# Tuning a minibinder against a DUF3368 protein

The target is a DUF3368 domain-containing protein from Euryarchaeota, possibly just one domain of it. The site spans several helices and their neighboring loops, mixing hydrophobic and charged side chains.

Target sequence: MIVVSNTSPLIVLSNIGEFEILHRLFNKIIIPEGVAEEFGDSVPEWIEIRGVKNRILVDLLREKLHRGEAETIALAIELDADLVIIDDKAARNTAQSLGLRVTGTVGLILLAKRRGYYDEIKPVIEKLIKKGFRLSKEIIENILREAGEL

Starting binder: QSLFSPENGSDDYLEDPEVKAIVAGFRKHALDVVKAGNDVSDETRADIRETFDAYMAMFDAAKARAQ

Modelled complex:
Amino acid sequence: MIVVSNTSPLIVLSNIGEFEILHRLFNKIIIPEGVAEEFGDSVPEWIEIRGVKNRILVDLLREKLHRGEAETIALAIELDADLVIIDDKAARNTAQSLGLRVTGTVGLILLAKRRGYYDEIKPVIEKLIKKGFRLSKEIIENILREAGEL
Amino acid sequence: QSLFSPENGSDDYLEDPEVKAIVAGFRKHALDVVKAGNDVSDETRADIRETFDAYMAMFDAAKARAQ
């Protein structure tokens, strides 16, 4: 399984102390060089850093998206990735339009619940909100209902 | 298994044949550029520029409609 991640999921999961779910879910993930730079901290050995070979698509996408987002999308296409992890709405829509399968930080937490890595995700969602991740009340209710915790 | 995406809106606009054609054109040229590697012609560069601009214009129009 080839999984490519943008910067926001790494930062958000690190800030709430839940970074390890990426390892447990996927065993290995790939990040582009732009994401590694934006993250600004060393990564564990189970995260592979890769350069994007073809810069034309990256340069085009950077007119509207951040470097990490543009490189994540371009790298995912190069690798024929099974999944990309992106939180920004415009970047998610672009990745989906290009035929990539996309999830975000919340999607990862729900998947981790389904895999039995969490007994309850409500406390994890509360940490996201405390750290500034914006979720409407309706979205929070849908997340908890999907997890069977509402 | 489908992954949850809480900020996804309606995708009714994706059923429009004109929208489908714009998205397909952008996707095609993005794949061509990536697969060509170092052999991307000036024509191919112009083609992806055109389809990207059409895609972004469509996206901006959809955003305005959601007001």

The 67-residue binder has an N-terminal loop and three helices. All structures and binding effects here are computed, and none is an experimental measurement. Each mutant carries edits to the baseline, the best binder so far, and is compared with it.

## 1. R27L+F59W

R27 in binder helix 2 lies against target L98 and G99, and F59 in helix 3 against target A90 and N93. What happens with leucine and tryptophan there?

Prediction: A large loss, with no reliable binding pose. Removing the charge or enlarging the ring could be responsible.

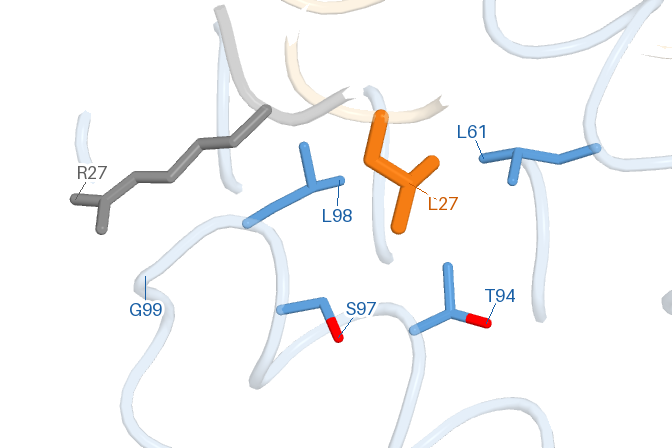
R27L near target S97, L98 and G99, with the old side chain gray, the new one orange and target residues blue. Dashes in these pictures mark polar contacts in a single prediction; the discussion ignores those that don't recur across predictions.

## 2. L3E

L3, in the binder's N-terminal loop, touches target L83 and L111. What does an acidic side chain do here?

Prediction: The edit is neutral. E3 forms a salt bridge with target R114, which may offset the lost hydrophobic contact.

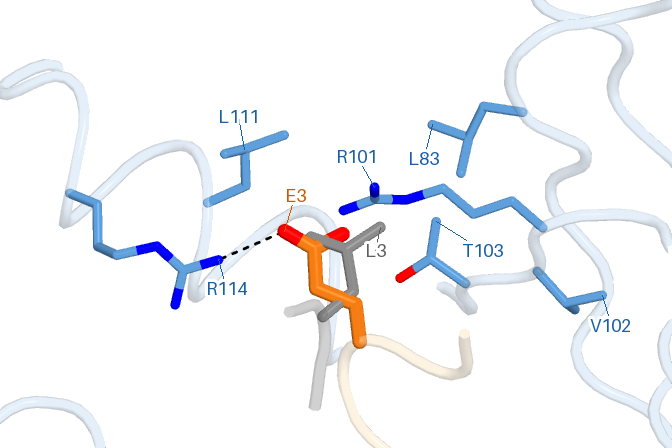
L3E beside target L83, L111 and R114.

## 3. M56D

M56 in binder helix 3 rests against target K64. How does aspartate fare beside that lysine?

Prediction: It is strongly disfavored by the calculation, which finds no dependable pose. Despite the nearby positive charge, a short carboxylate may be costly to bury, and aspartate also suits helices poorly.

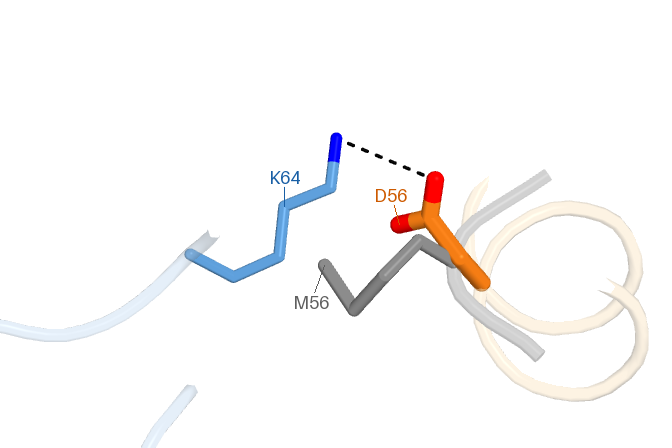
M56D with target K64.

## 4. I48F+F52L

I48 and F52, a turn apart in binder helix 3, both contact target L60. What if the first grows and the second shrinks?

Prediction: The pair is highly deleterious, and the complex cannot be placed with confidence. Both residues stay hydrophobic, so shape is the likelier problem, though the two edits are not separated here.

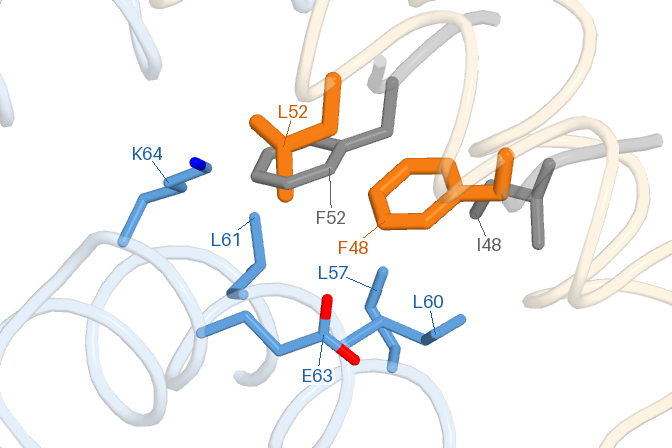
I48F and F52L around target L57, L60 and L61.

## 5. P6Y

P6, in the binder's N-terminal loop, has no consistent contact with the target. What comes of tyrosine?

Prediction: A gain, and this mutant becomes the baseline. Y6 lies against target V106, G107, L110 and I143 and hydrogen bonds to the G107 backbone. Binder F4 also picks up target G107 and L111. Covering this hydrophobic patch probably helps anchor the loop.

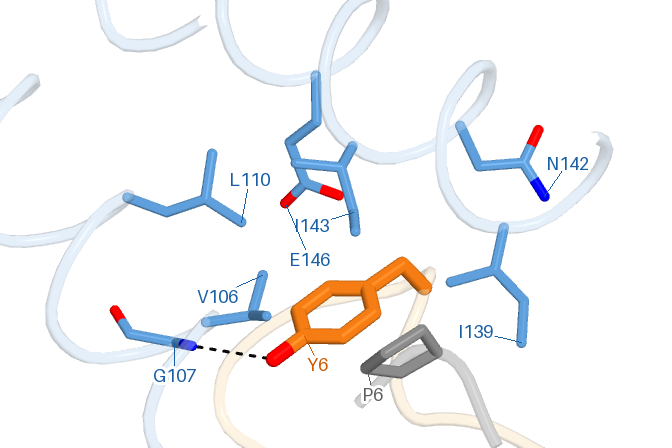
P6Y with target V106, G107, L110 and I143.

## 6. E7A+V34A

Binder loop residue E7 hydrogen bonds to target T103 and the G104 backbone, while V34 in helix 2 contacts target I77 and E78. What if both become alanine?

Prediction: The calculation disfavors the pair. A7 only grazes target R92, and A34 keeps I77 alone. Either the missing hydrogen bonds or the thinner packing could account for it.

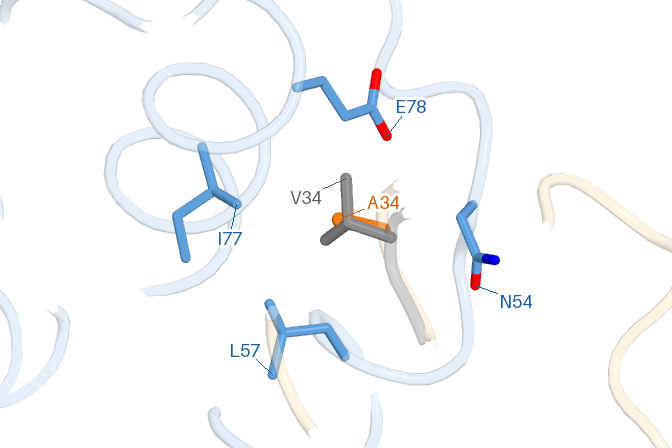
V34A near target I77 and E78.

## 7. Q1R+E7D+F59N

Binder Q1 makes backbone hydrogen bonds with target L100 and V102, E7 bonds to target T103 and G104, and F59 leans on target N93. How do arginine, aspartate and asparagine compare?

Prediction: A loss, with a shifted pose. D7 forms salt bridges with target K89 and R92, but R1 and N59 hold no lasting contacts. The new charge pairs apparently do not repay what is given up.

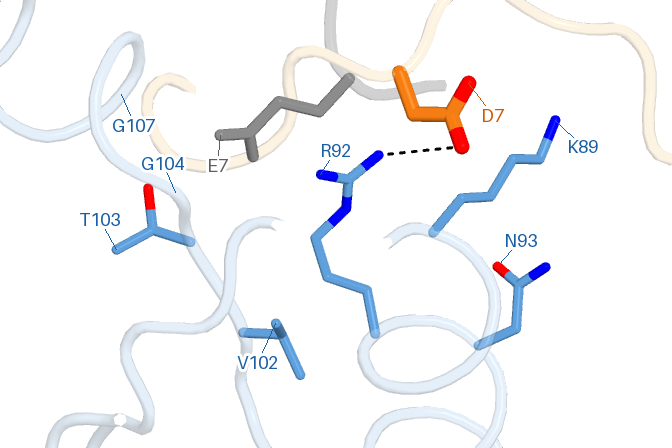
E7D among target K89, R92, T103 and G104.

## 8. F26Y+R27E+Y55M

Binder F26 and R27 both touch target L98, and R27 bonds to the target S97 backbone. Y55 in helix 3 covers target T94 and S97, bonding to the latter. What follows from editing all three?

Prediction: The mutant is strongly disfavored and has no trustworthy pose. Charge reversal at 27 and loss of the hydroxyl-bearing ring at 55 are plausible causes, neither tested alone.

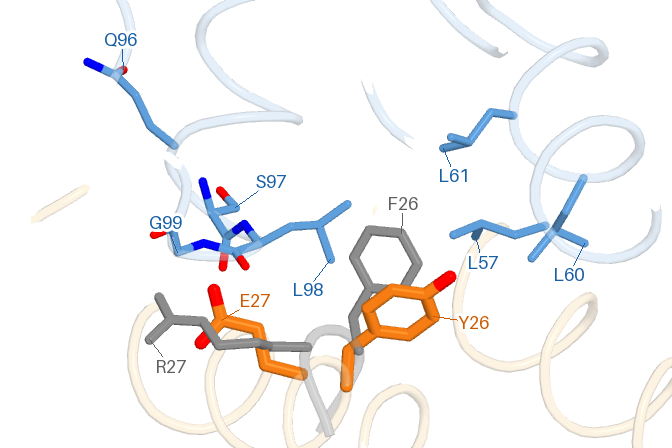
F26Y and R27E, overlaid on the earlier design's pose, near target S97, L98 and G99.

## 9. Y55F+D60A

Binder Y55 hydrogen bonds to target S97, whereas binder D60 only brushes target K64. What does removing their polar groups do?

Prediction: It brings a large loss and no well-defined complex. Phenylalanine cannot make the bond to S97, a likely explanation, although D60A may contribute.

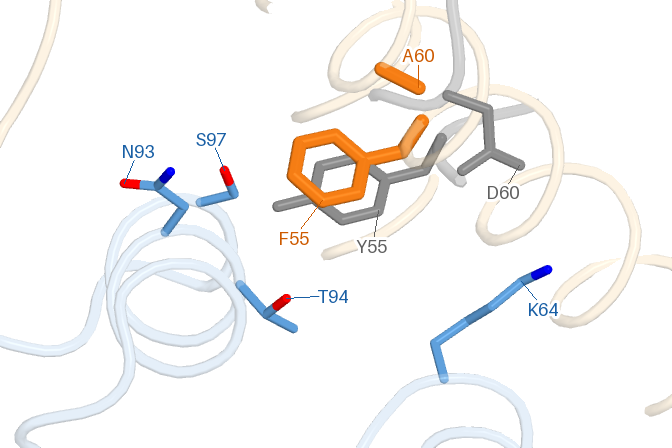
Y55F and D60A with target K64, T94 and S97.

## 10. F4N+F52R+Y55F

Binder F4 touches target G107, L110, L111, R114 and E146; F52 touches target L60, L61 and E63; and Y55 bonds to target S97. How does the binder respond to replacing these aromatics?

Prediction: The combination is severely deleterious, leaving the pose uncertain. It puts a charge against target leucines, strips a ring from the loop and again removes the Y55 hydroxyl, so the cause is ambiguous.

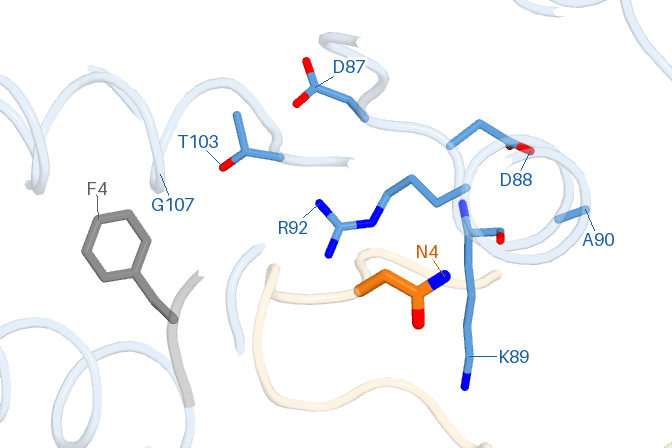
F4N, overlaid on the earlier design's pose, near target R92, T103 and G107.

## 11. V34K

Binder V34 sits against target I77 and E78, near target D80. What does lysine do on this acidic edge?

Prediction: The edit is disfavored. K34 keeps both contacts, bonds to the I77 backbone and forms a salt bridge with D80. Meanwhile, binder F4 loses target L110 and R114, and binder S2 loses target Q96. The local contacts do not explain the result, but these distant losses might.

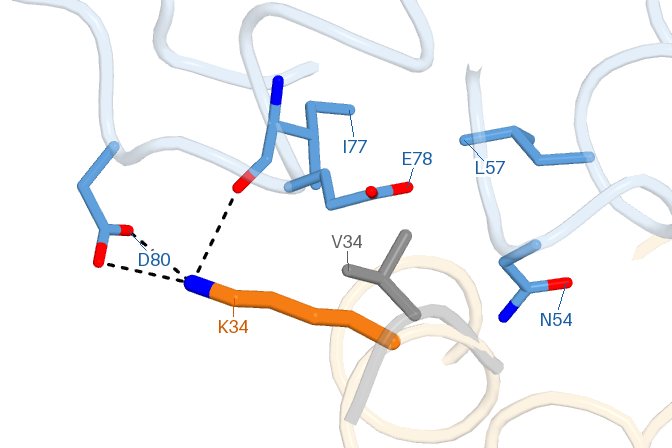
V34K with target I77, E78 and D80.

## 12. F26Y+F52L

Binder F26 contacts target L98, and F52 contacts target L60, L61 and E63. What do an added hydroxyl and a smaller hydrophobic side chain do together?

Prediction: A large gain, giving a new baseline. The pose shifts: Y26 touches target S97 and L98, L52 keeps L60, and binder F4 moves onto target R92, V102 and T103. The helices may seat better, though neither edit can be credited alone. Both appeared in disfavored mutants, so their companions evidently matter.

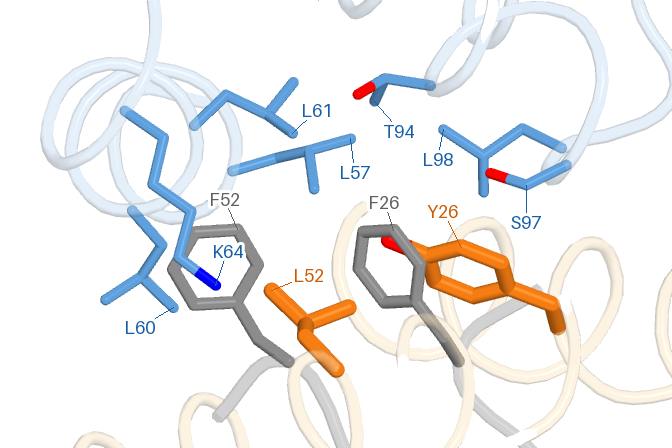
F26Y and F52L with target L60, L61, S97 and L98.

## 13. Y6F+Y13F+L31D

Binder Y6 touches target V106, L110, N142 and I143, Y13 in helix 1 bonds to target Q96, and L31 in helix 2 touches target I77. What is the effect of dropping two hydroxyls and adding an acid?

Prediction: Essentially no change. F6 retains the hydrophobic contacts, F13 lets go of Q96, and D31 scarcely reaches I77. New hydrogen bonds from binder E7 to target R92, T103 and G104 may compensate.

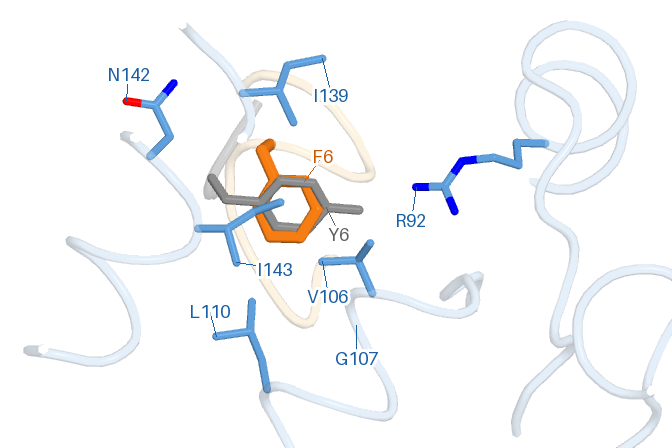
Y6F against target V106, L110 and I143.

## 14. M56G

In this baseline, binder M56 rests on target T94 and S97. What if its side chain is removed?

Prediction: The edit is neutral, although G56 makes no persistent contact. Methionine seems dispensable here, suggesting that the earlier M56D loss came from introducing aspartate, albeit in a different baseline.

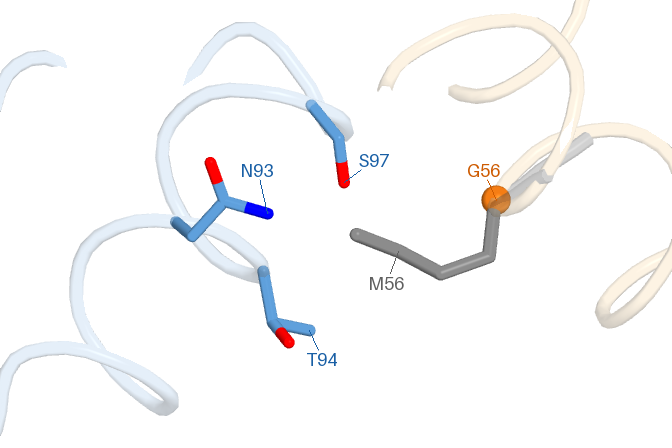
M56G near target T94 and S97.

## 15. F4L+R27I

Binder F4 contacts target R92, V102 and T103. R27 forms a salt bridge with target D80 and bonds to the target L98 backbone. How do aliphatic replacements fare?

Prediction: The calculation strongly disfavors them and settles on no credible pose. Isoleucine can make neither of arginine's polar interactions, which may be the cause, but F4L is not ruled out.

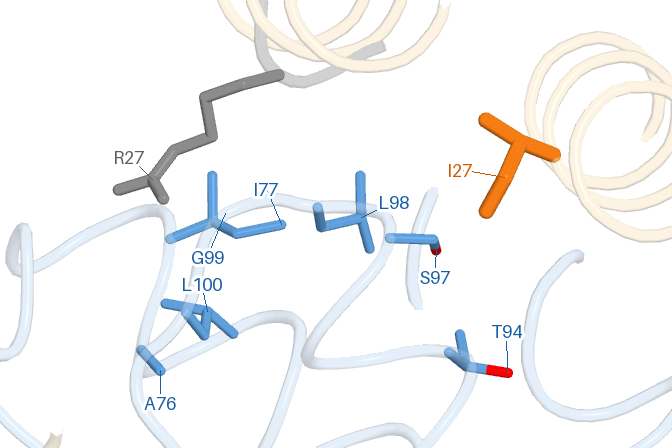
R27I, overlaid on the earlier design's pose, near target I77, L98 and G99.

## 16. F4N+Y6P+Y26H

Binder F4 touches target R92, V102 and T103; Y6 covers the target patch around V106 and I143; and Y26 touches target S97 and L98. What happens with smaller residues at all three?

Prediction: The set is beneficial and is carried forward as the baseline. H26 hydrogen bonds to both the side chain and backbone of target S97. P6 contacts target N142 and I143, N4 makes only glancing contacts, and binder S5 takes up target V106. The H26 bonds are a plausible but unisolated cause, and the loop's aromatics appear unnecessary in this setting.

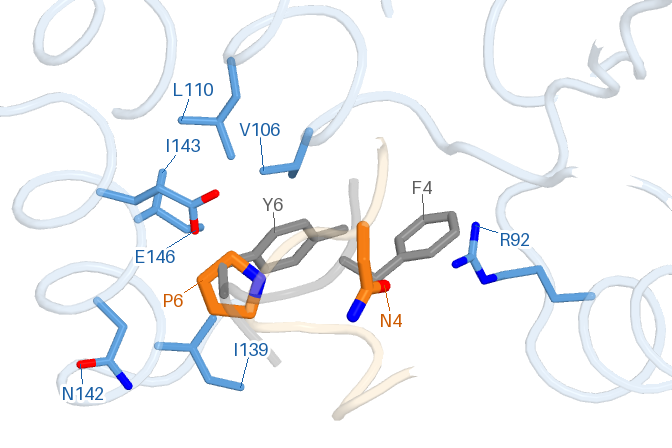
F4N and Y6P with target R92, V106, N142 and I143.

## 17. V23I+R27Y+A30G

Along binder helix 2, V23 touches target S97, R27 engages target I77, D80 and L98, and A30 lightly meets target I77 and L98. What comes of reshaping this face?

Prediction: A large loss, without a convincing pose. Tyrosine cannot keep the D80 salt bridge, glycine may loosen the helix, and isoleucine may crowd S97; their shares are unknown.

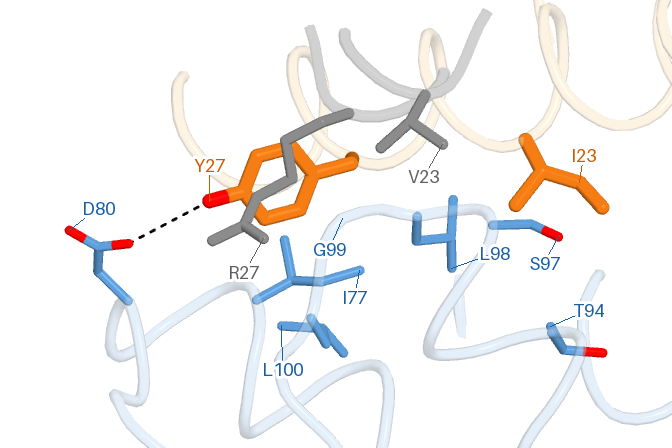
V23I and R27Y near target D80, S97 and L98.

## 18. A30R

Binder A30 just reaches target I77 and L98. How does a long, charged side chain fare there?

Prediction: It is strongly deleterious. R30 contacts target L57, I77 and L98, while binder R27 loses its packing against the last two. Arginine probably pushes its neighbor aside and brings charge into a hydrophobic spot.

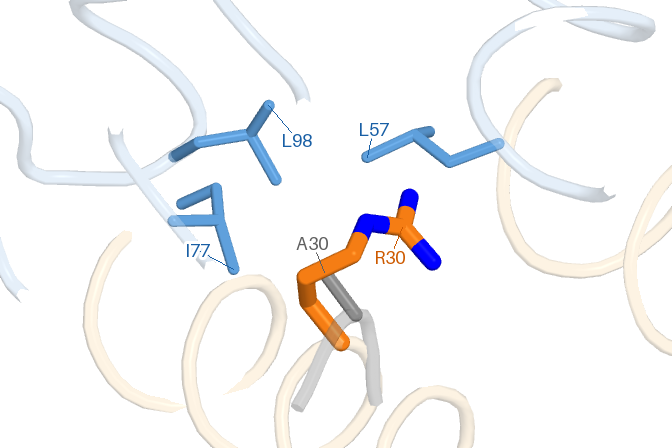
A30R among target L57, I77 and L98.

## 19. V34Q+F59Y

Binder V34 touches target E78, and F59 lies on target N93, Q96 and S97. What do more polar side chains do?

Prediction: The pair is neutral. Q34 adds target N54, L57 and I77 and bonds to the target A74 backbone, while Y59 gives up N93. Binder D11 also loses its bond to target Q96, so gains and losses may cancel.

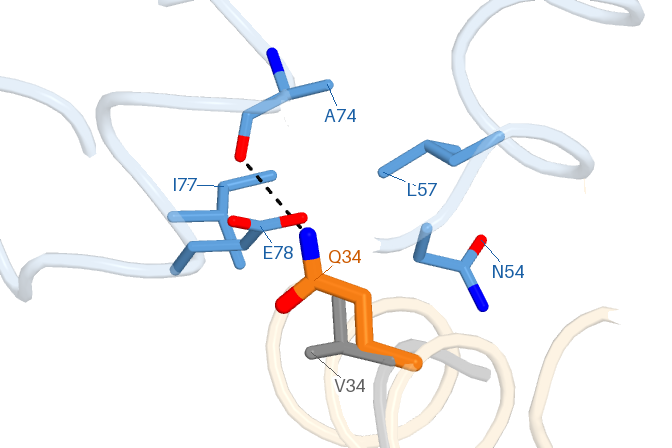
V34Q with target N54, A74, I77 and E78.

## What the predictions favor

The best design is mutant 16, a large predicted gain over the start, with a confidently modelled interface. Its net edits are F4N+F26H+F52L, since position 6 returns to proline.

Final binder: QSLNSPENGSDDYLEDPEVKAIVAGHRKHALDVVKAGNDVSDETRADIRETLDAYMAMFDAAKARAQ

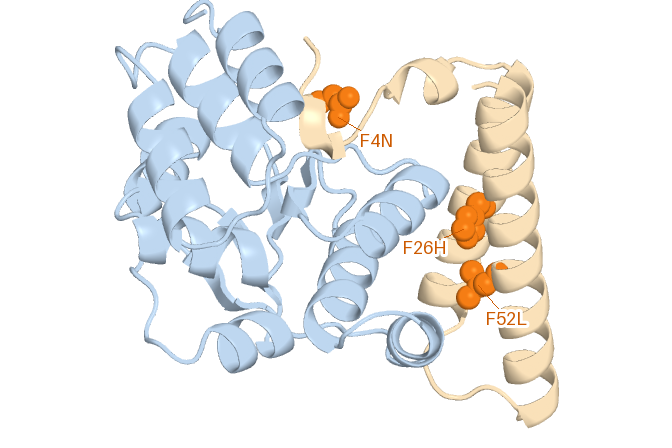
The final complex, with the target pale blue, the binder pale orange and side chains that differ from the start as orange spheres.

Around target S97 and L98, the predictions favor a ring at binder position 26, with histidine adding hydrogen bonds, and arginine at 27, reaching target D80. They also favor keeping tyrosine at 55, although it has no steady contact in the final model. Every mutant replacing R27 or Y55 shows a large predicted loss, always alongside other edits.

At target L57 and L60, medium-sized hydrophobic side chains suit the modelled interface, with binder I48 and L52 both meeting L60. Binder R45, R49 and D53 border this patch with salt bridges to target D59, E63 and K64. The binder's N-terminal loop is more adaptable, contacting the target around V106 and I143 with or without aromatics.

The calculations favor keeping binder position 30 small, and avoiding arginine there, aspartate at 56 and lysine at 34. Extra contacts, even salt bridges, do not by themselves bring a predicted gain.